User: The target is a DUF695 domain-containing protein from Spirosoma.

Target sequence: MNEPAYPLRSSPDRQTFAFLSVSPARIIAKQVLYDPIDEQVVNLALVDVMPDGRLADDVVSDNQDMPTVIATVVRTMFLFWDAYPEKLIYIQGRDTARTRFYRILISRELDRAQELFWIYGKRPDGQYERFVPDQLYTGFAFQLKSQSV

Starting minibinder: NELFKDLEIIVGIYEITKPDGSLWVVYIFEVRRGGKEKILIFSYNASDITWNESVQKQAKIGERVMEIIKEDAKQ

Modelled complex:
């Protein structure tokens, strides 16, 4: 079953998306940032937006809403691809725990996700391969499947 | 924590273009606790500010909503 996503705002160039993460404890402003790595690859980062305008990209705050946040991030990926369907989206955890968390999420949704996009894992030696649930990866890449000609 | 027991917050975001062409962003929060509901509404003119300034206002609104919720709980 699909998790509901938070309401989103998109920047004019569709490379930045904003939402509010909401829990009984607090409301945290978040952004999903798509920053170029090269001509064809962008990095996806989830950051907190502080009230003074600073971005906290070295800490991912837990607001007891992780399934909703993940659903929101996935929605931003498709909104991004609406504007840039050719680009590869890259995600890397800041530490081993976050990278393991991403691997587990991808594994749970693999069958459904593979209907929509290609999934690659980056091995510790730096080489990419098609994602395999039981492999150790240091990062992940996603590519929207093109329509057949 | 007992302060936030049975608290539910639902957020809506709407972008409105007024007849004069100005763009406004409206946030609606439904705050529910113990069978009671309170509606909080915030808006601002987004026409003359950057995206980064707009998302900063969004962060300030979130902080303000939590301040209101905490103050109401003391009543």
């Amino acid at each position: 079953m699909n998790e509901p996503a938070y309401p989103l705002r998109s920047s004019p160039d569709r490379q930045t998306f904003a939402f509010l993460s909401v829990s009984p404890a607090r409301i945290i402003a978040k952004q999903v940032l798509y920053d170029p790595i090269d001509e064809q690859v962008v990095n996806l980062a989830l950051v907190d937006v502080m009230p003074d305008g600073r971005l906290a990209d070295d800490v991912v705050s837990d607001n007891q809403d992780m399934p909703t946040v993940i659903a929101t991030v996935v929605r931003t990926m498709f909104l991004f691809w609406d504007a840039y369907p050719e680009k590869l989206i890259y995600i890397q955890g800041r530490d081993t725990a976050r990278t393991r968390f991403y691997r587990i999420l991808i594994s749970r949704e693999l069958d459904r996700a593979q209907e929509l996009f290609w999934i690659y894992g980056k091995r510790p030696d730096g080489q990419y391969e098609r994602f395999v649930p039981d492999q150790l990866y240091t990062g992940f890449a996603f590519q929207l499947k093109s329509q057949s000609v | 924590n007992e302060l936030f027991k049975d608290l539910e917050i639902i957020v809506g975001i709407y972008e409105i273009t007024k007849p004069d062409g100005s763009l406004w962003v409206v946030y609606i929060f439904e705050v529910r606790r113990g069978g009671k509901e309170k509606i909080l509404i915030f808006s601002y003119n987004a026409s003359d500010i950057t995206w980064n300034e707009s998302v900063q206002k969004q962060a300030k609104i979130g902080e303000r909503v939590m301040e209101i919720i905490k103050e109401d709980a003391k009543q």

Expert: All structures and outcomes here are computed, and none is confirmed by experiment.

User: How do the binder mutations p.Glu15Ile and p.Val55Trp affect the thermodynamic favourability of binding?

Expert: It is predicted to fall sharply. Binder Glu15, on the first strand, forms a salt bridge with target Arg9, while Val55, on the binder's helix, rests against target Gln31. The variant cannot be placed reliably, so lost charge, added bulk or both may be responsible.

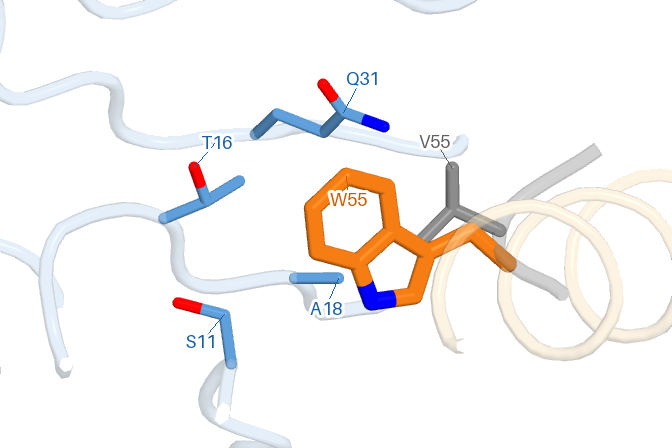
Binder p.Val55Trp is shown with the old side chain gray, the new one orange, and target Ser11, Thr16, Ala18 and Gln31 blue. Dashes in these pictures mark polar contacts in a single prediction; the description keeps to bonds found in a majority of the models.

User: Is p.Trp51Ser worth synthesizing for tighter binding?

Expert: No, it is predicted to bind far worse. Trp51, on the binder's helix, covers target Arg9, Ser10, Ser11, Thr16, Phe17 and Ala18. With serine, no dependable binding arrangement emerges, probably because so small a side chain cannot replace the broad indole ring.

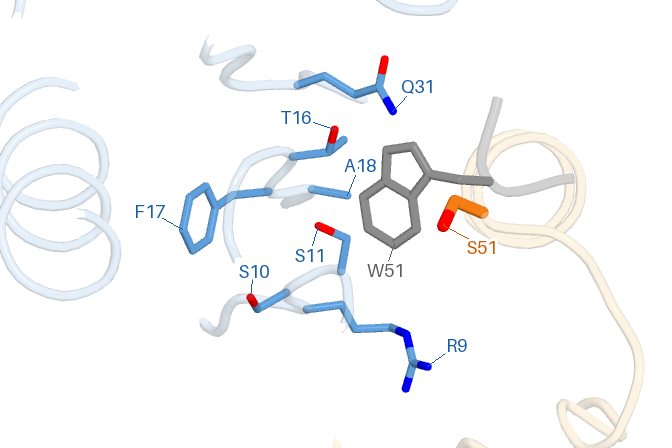
Binder p.Trp51Ser is shown with target Arg9 to Ser11, Thr16 to Ala18, and Gln31.

User: Would p.Ile28Thr tighten or loosen the grip on the target?

Expert: It is predicted to tighten it, making this the best design so far. Neither residue at this second-strand position keeps steady contact with the target. Elsewhere, binder Trp51 gains a hydrogen bond to target Gln31, and binder Phe4 leaves target Ala25. The benefit appears indirect, with no clear cause.

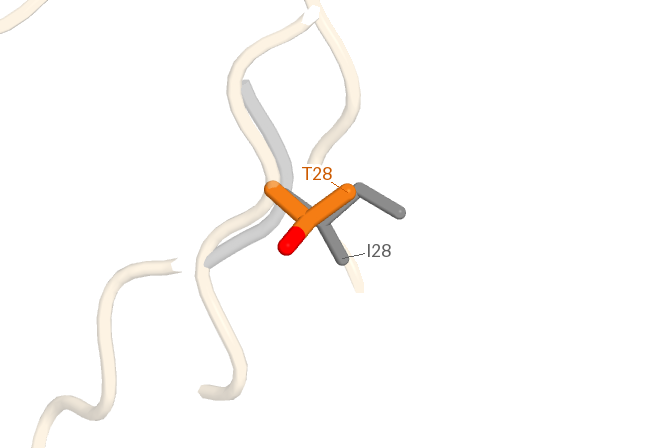
Binder p.Ile28Thr is shown, with no target residue close enough to draw.

User: If that design also carried p.Phe4Tyr and p.Phe29Lys, would binding get stronger?

Expert: No, it is expected to weaken greatly. Binder Phe4, in a loop, only grazes target Pro24, whereas Phe29, on the binder's second strand, lies against target Leu20 and Ile27. The variant has no reliable placement. Putting lysine's charge against those hydrophobic residues is a plausible cause, though this step does not separate the mutations.

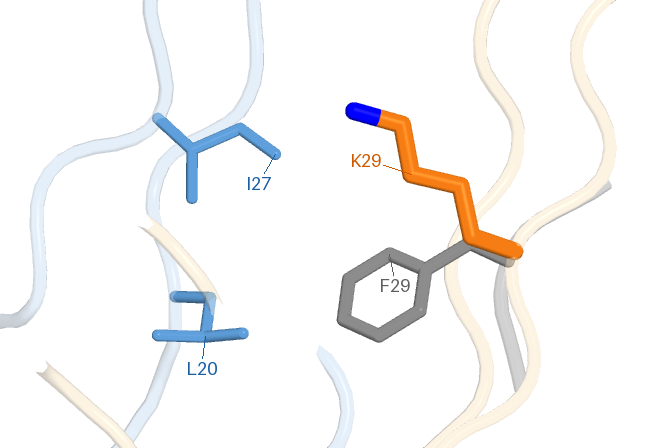
Binder p.Phe29Lys is shown with target Leu20 and Ile27.

User: Is the p.Gly62Tyr variant going to bind worse?

Expert: Yes, far worse in the prediction. Gly62, on the binder's helix, lightly touches target Ile27, and with tyrosine no convincing complex emerges. The helix probably sits too close to the target here to admit an aromatic ring.

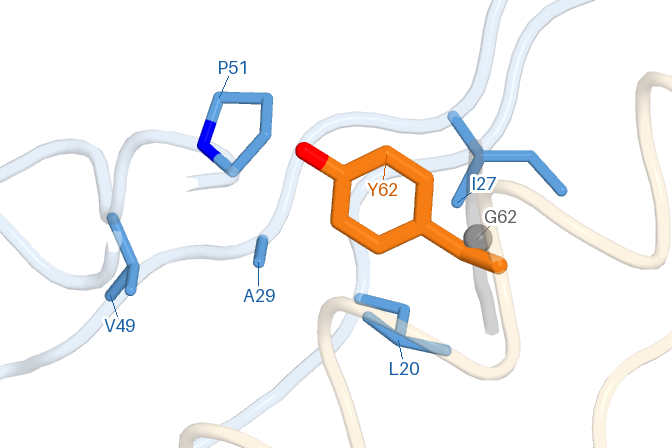
Binder p.Gly62Tyr is shown with target Leu20, Ile27, Ala29, Val49 and Pro51.

User: How do p.Leu7Ile and p.Tyr44Phe affect the favourability of binding?

Expert: It is predicted to stay about the same, so neither is kept. Binder loop residue 7 eases away from target Pro24, and third-strand residue 44 loses the hydroxyl that hydrogen-bonds to target Arg9. Binder Tyr27 trades its bond to that arginine for packing against target Leu20, and binder Ile9 leaves target Ile27. The tyrosine hydrogen bonds seem dispensable, or else compensated.

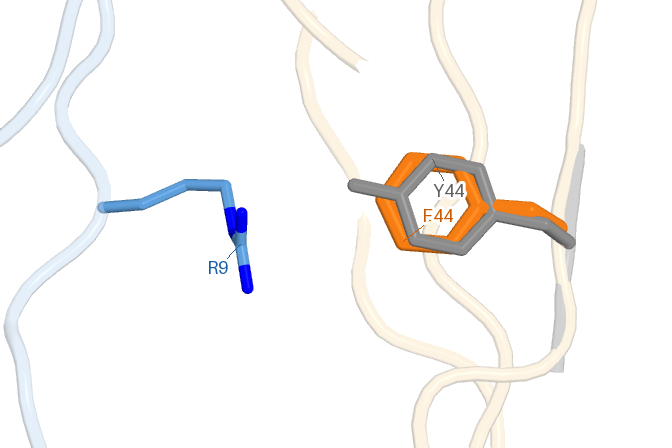
Binder p.Tyr44Phe is shown with target Arg9.

User: Is a variant with p.Val55Trp and p.Glu63Asn worth making for tighter binding?

Expert: No, it is expected to bind worse. Binder Trp55 reaches target Val49 and Leu55 as well as Gln31, but binder helix residue 63 leaves target Pro51 and just brushes Ile27. Hydrogen bonds from binder Tyr27, Trp51 and Gln56 to target Arg9, Gln31 and the Pro51 backbone, respectively, disappear. Both variants with Trp55 fare poorly, so its bulk may disturb its neighbours, but it is never tested alone.

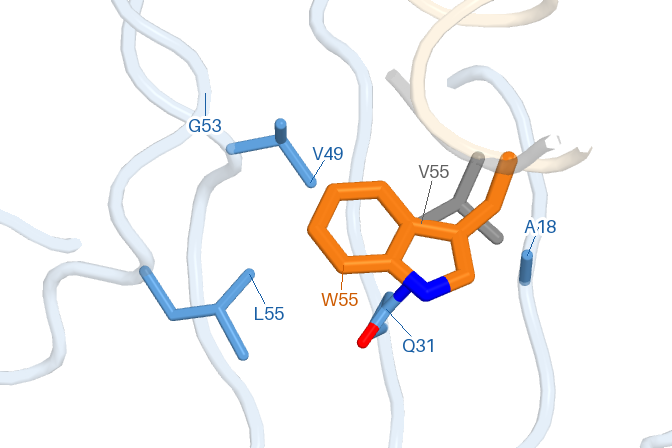
Binder p.Val55Trp is shown with target Ala18, Gln31, Val49, Gly53 and Leu55.

User: Would p.Val65Ile tighten or loosen the grip?

Expert: Loosen it, according to the prediction. Both side chains at this helix position meet target Ile27, but binder Ile9 loses its own contact with that residue, and binder Tyr27 and Trp51 lose their hydrogen bonds to the target. The extra carbon may crowd an already snug fit.

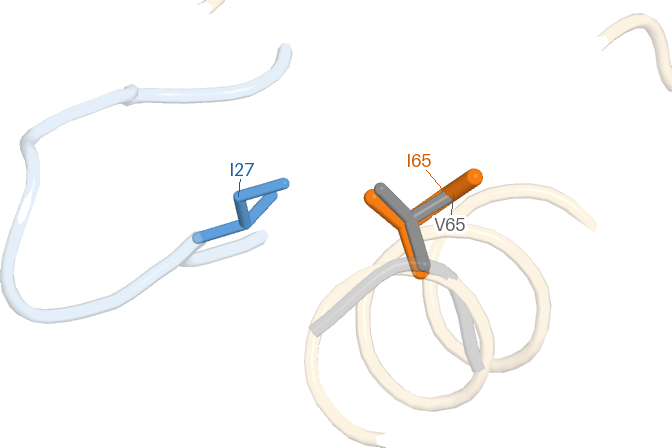
Binder p.Val65Ile is shown with target Ile27.

User: If the binder carried p.Lys60Leu and p.Lys70Arg, would binding get stronger?

Expert: No, modelled binding stays about the same, and neither is kept. On the binder's helix, Leu60 rests on target Pro51 as lysine does, while Arg70 turns a faint contact with target Ala25 into a backbone hydrogen bond. Such a bond may gain little over bonding to water.

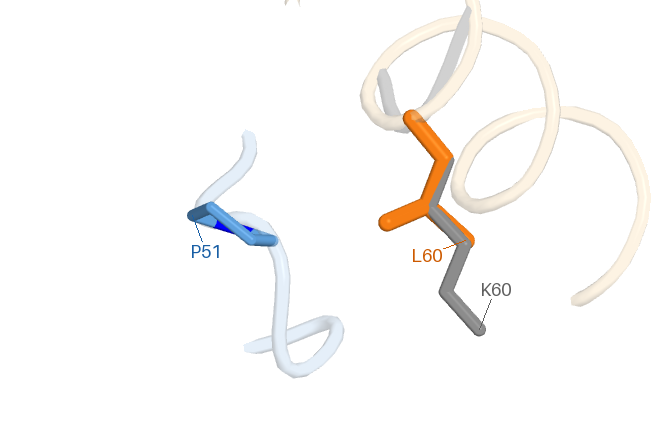
Binder p.Lys60Leu is shown with target Pro51.

User: Is a variant with p.Ser54Glu and p.Lys60Gln going to bind worse?

Expert: No, it is predicted to bind better, and both helix mutations join Thr28 in the best design so far. Binder Glu54 replaces serine's hydrogen bond to target Arg9 with a salt bridge. Binder Gln60 keeps the packing against target Pro51 and adds a hydrogen bond to its backbone. The binder's strands gain contacts with target Pro7, Leu8 and Leu20, although binder Tyr27, Tyr44 and Trp51 lose hydrogen bonds. Either mutation, or both, could supply the gain.

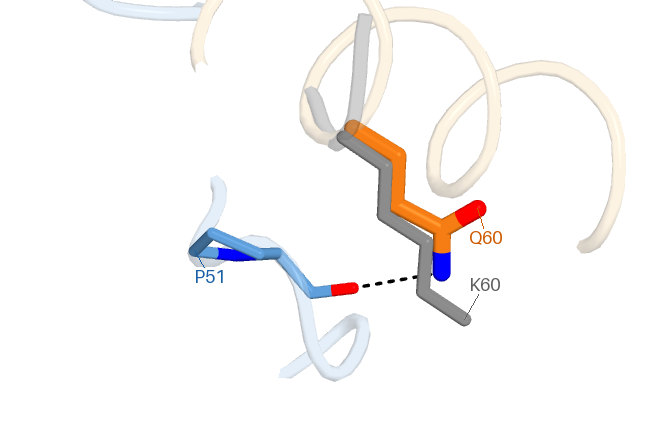
Binder p.Lys60Gln is shown with target Pro51.

User: What does p.Gln58Asn do to the favourability of binding?

Expert: It is essentially unaffected in the prediction, so Gln58 stays. This binder helix residue only skims target Ala18 and Leu20, and asparagine settles against Leu20. Exchanging one polar amide for another probably offers this nonpolar patch little.

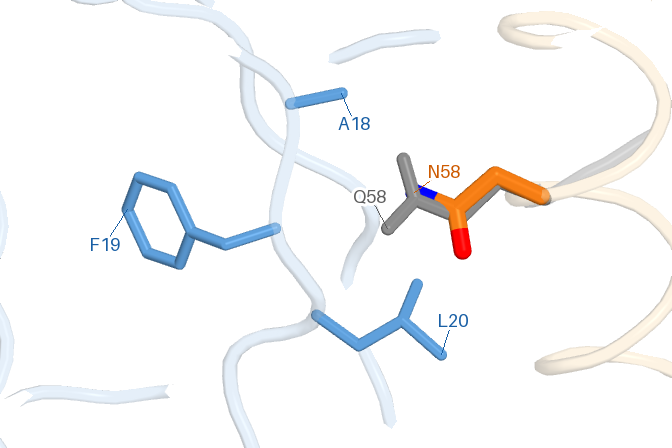
Binder p.Gln58Asn is shown with target Ala18, Phe19 and Leu20.

User: Is p.Glu54Arg worth synthesizing if I want tighter binding?

Expert: No, predicted binding is far worse. The salt bridge gives way to a positive charge close to target Arg9, which suggests repulsion. Binder Val11 and Ile13 also lose contact with target Pro7 and Leu8, respectively, and a new hydrogen bond from binder Gln58 to the target's Phe19 backbone does not compensate.

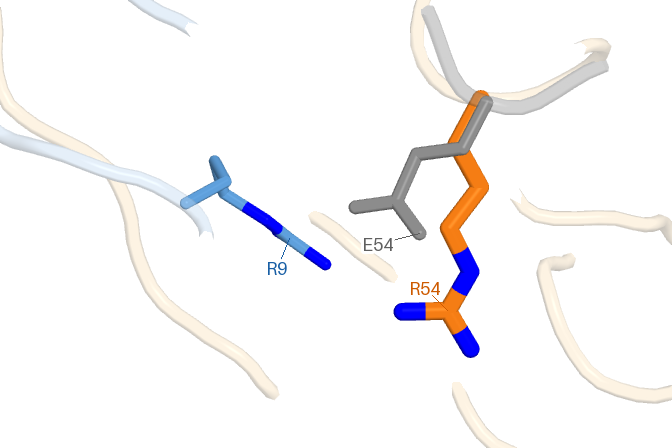
Binder p.Glu54Arg is shown with target Arg9.

User: Would p.Val11Arg with p.Ala46Gly tighten or loosen the grip?

Expert: They are predicted to loosen it severely. Val11, on the binder's first strand, sits against target Pro7 and Val22, while binder loop residue Ala46 hardly reaches target Arg9. The variant's placement is uncertain. Arginine may be too long and charged for valine's hydrophobic site, and glycine may make the loop floppier.

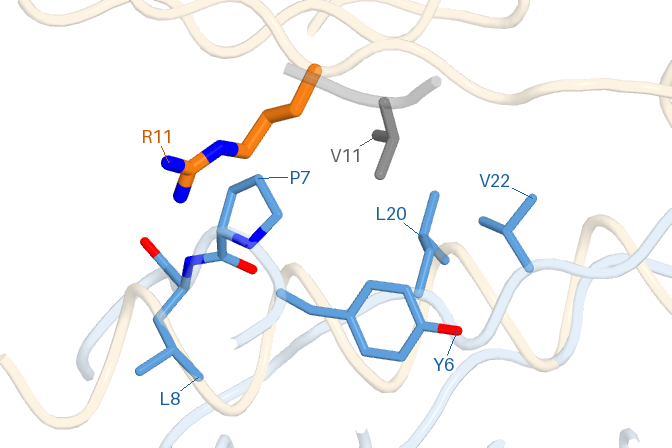
Binder p.Val11Arg is laid onto the earlier design's pose, with target Tyr6, Pro7, Leu8, Leu20 and Val22.

User: With p.Phe4Leu and p.Gln58Met, would binding get stronger?

Expert: Yes, it is expected to strengthen, and both enter the best design so far. Where glutamine makes only glancing contact, binder Met58 nestles against target Arg9, Ala18, Phe19, Leu20 and Ala29. Binder Leu4 gives up most of phenylalanine's contact with target Pro24 and Ala25. A flexible, nonpolar methionine filling its patch is the likelier source of the gain, though neither mutation is isolated.

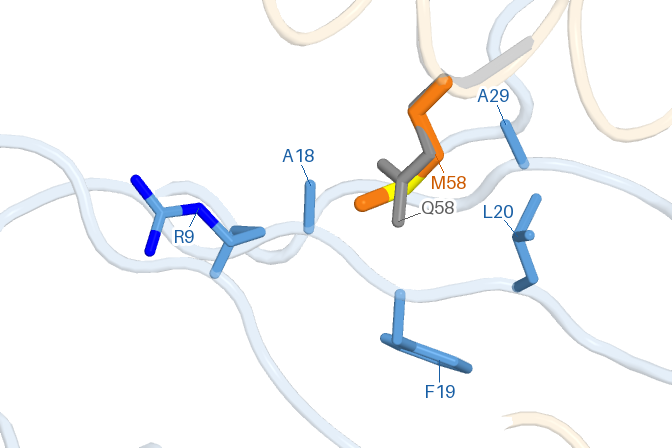
Binder p.Gln58Met is shown with target Arg9, Ala18, Phe19, Leu20 and Ala29.

User: Will a variant with p.Val25Thr and p.Phe29Tyr bind worse?

Expert: Yes, computed binding is much worse. On the binder's second strand, Thr25 retains little of valine's packing against target Arg9. Binder Tyr29 touches target Ile27 in addition to Leu20, but binder Met58 loses target Ala29. Each mutation adds a hydroxyl at a packing site, where shedding water may be costly.

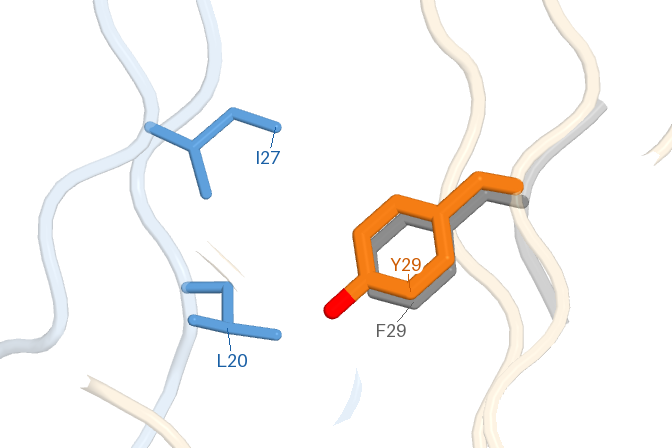
Binder p.Phe29Tyr is shown with target Leu20 and Ile27.

User: How does the favourability of binding respond to p.Met58Glu and p.Met66Lys?

Expert: It drops steeply in the prediction. Binder Glu58 keeps target Ala18, Phe19 and Leu20 but loses Arg9 and Ala29, forming no salt bridge. Further along the binder's helix, Met66 lies against target Arg26 and Ile27, whereas lysine scarcely reaches Ile27. Binder Gln56 also loses its hold on target Pro51 and Gly53. Charges probably suit these methionine sites poorly, though their separate costs are unknown.

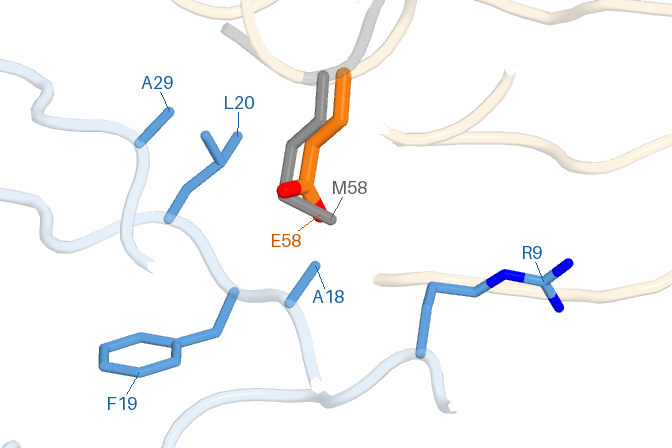
Binder p.Met58Glu is shown with target Arg9, Ala18, Phe19, Leu20 and Ala29.

User: Is p.Glu54Lys worth making for tighter binding?

Expert: No, it is expected to bind far worse. Lysine removes the acidic partner of target Arg9, and no trustworthy complex results. As with arginine here, a positive side chain probably exchanges attraction for repulsion.

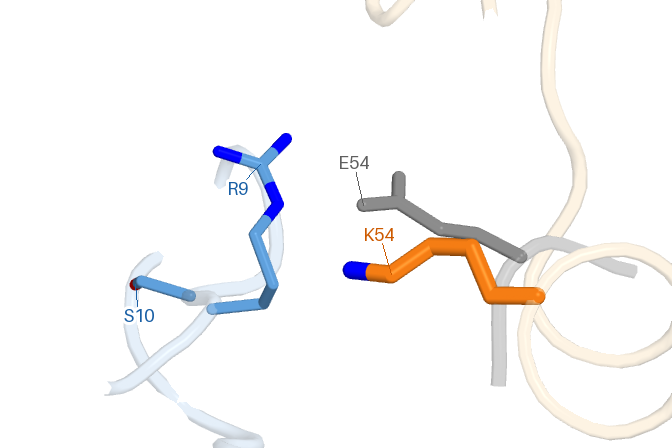
Binder p.Glu54Lys is laid onto the earlier design's pose, with target Arg9 and Ser10.

User: Would p.Val65Thr tighten or loosen the grip?

Expert: Neither, by the prediction, so binder Val65 stays. Threonine has a similar shape and preserves the contact with target Ile27. Since the larger isoleucine fares worse, size seems to matter more here than polarity.

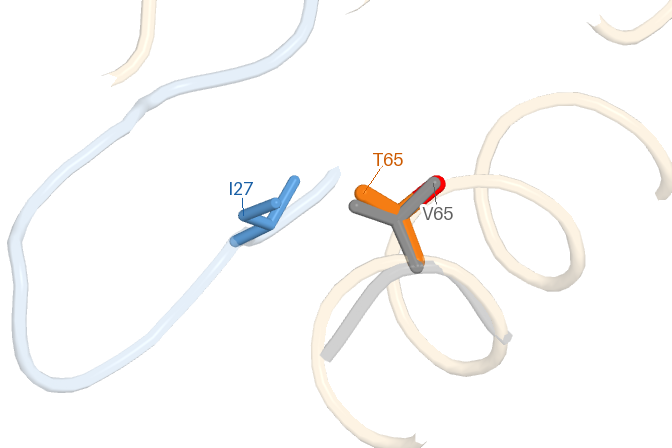
Binder p.Val65Thr is shown with target Ile27.

User: Which design is best overall?

Expert: It carries p.Phe4Leu, p.Ile28Thr, p.Ser54Glu, p.Gln58Met and p.Lys60Gln. Its predicted binding is far better than the starting design's, and its interface is modelled with confidence.

Final sequence: NELLKDLEIIVGIYEITKPDGSLWVVYTFEVRRGGKEKILIFSYNASDITWNEEVQKMAQIGERVMEIIKEDAKQ

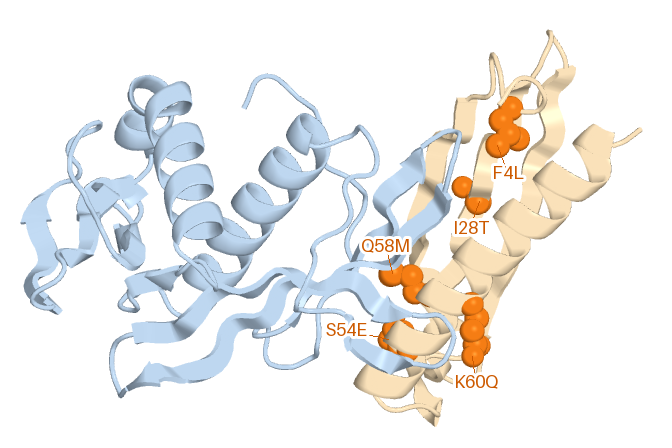
The final complex shows the target in pale blue and the binder in pale orange, with side chains that differ from the start as orange spheres.

User: What does this target want from a binder?

Expert: The predictions favour surrounding target Arg9 with acidic side chains at binder positions 15 and 54, a broad tryptophan at 51 and valine at 25. They also favour nonpolar cover for target Ala18, Leu20, Val22 and Ile27, supplied by binder Ile9, Val11, Phe29, Met58 and Met66. Binder Gln56 and Gln60 offer hydrogen bonds to the backbone of the target loop around Pro51. On the binder, glycine suits position 62, a valine-sized residue suits 65, and threonine at 28 seems to help indirectly.

They argue against a positive charge at binder position 54, a tiny residue at 51, and added bulk at 62 or 65. Less certainly, because those mutations come in pairs, they disfavour charges at 11, 29, 58 and 66, hydroxyls at 25 and 29, and tryptophan at 55.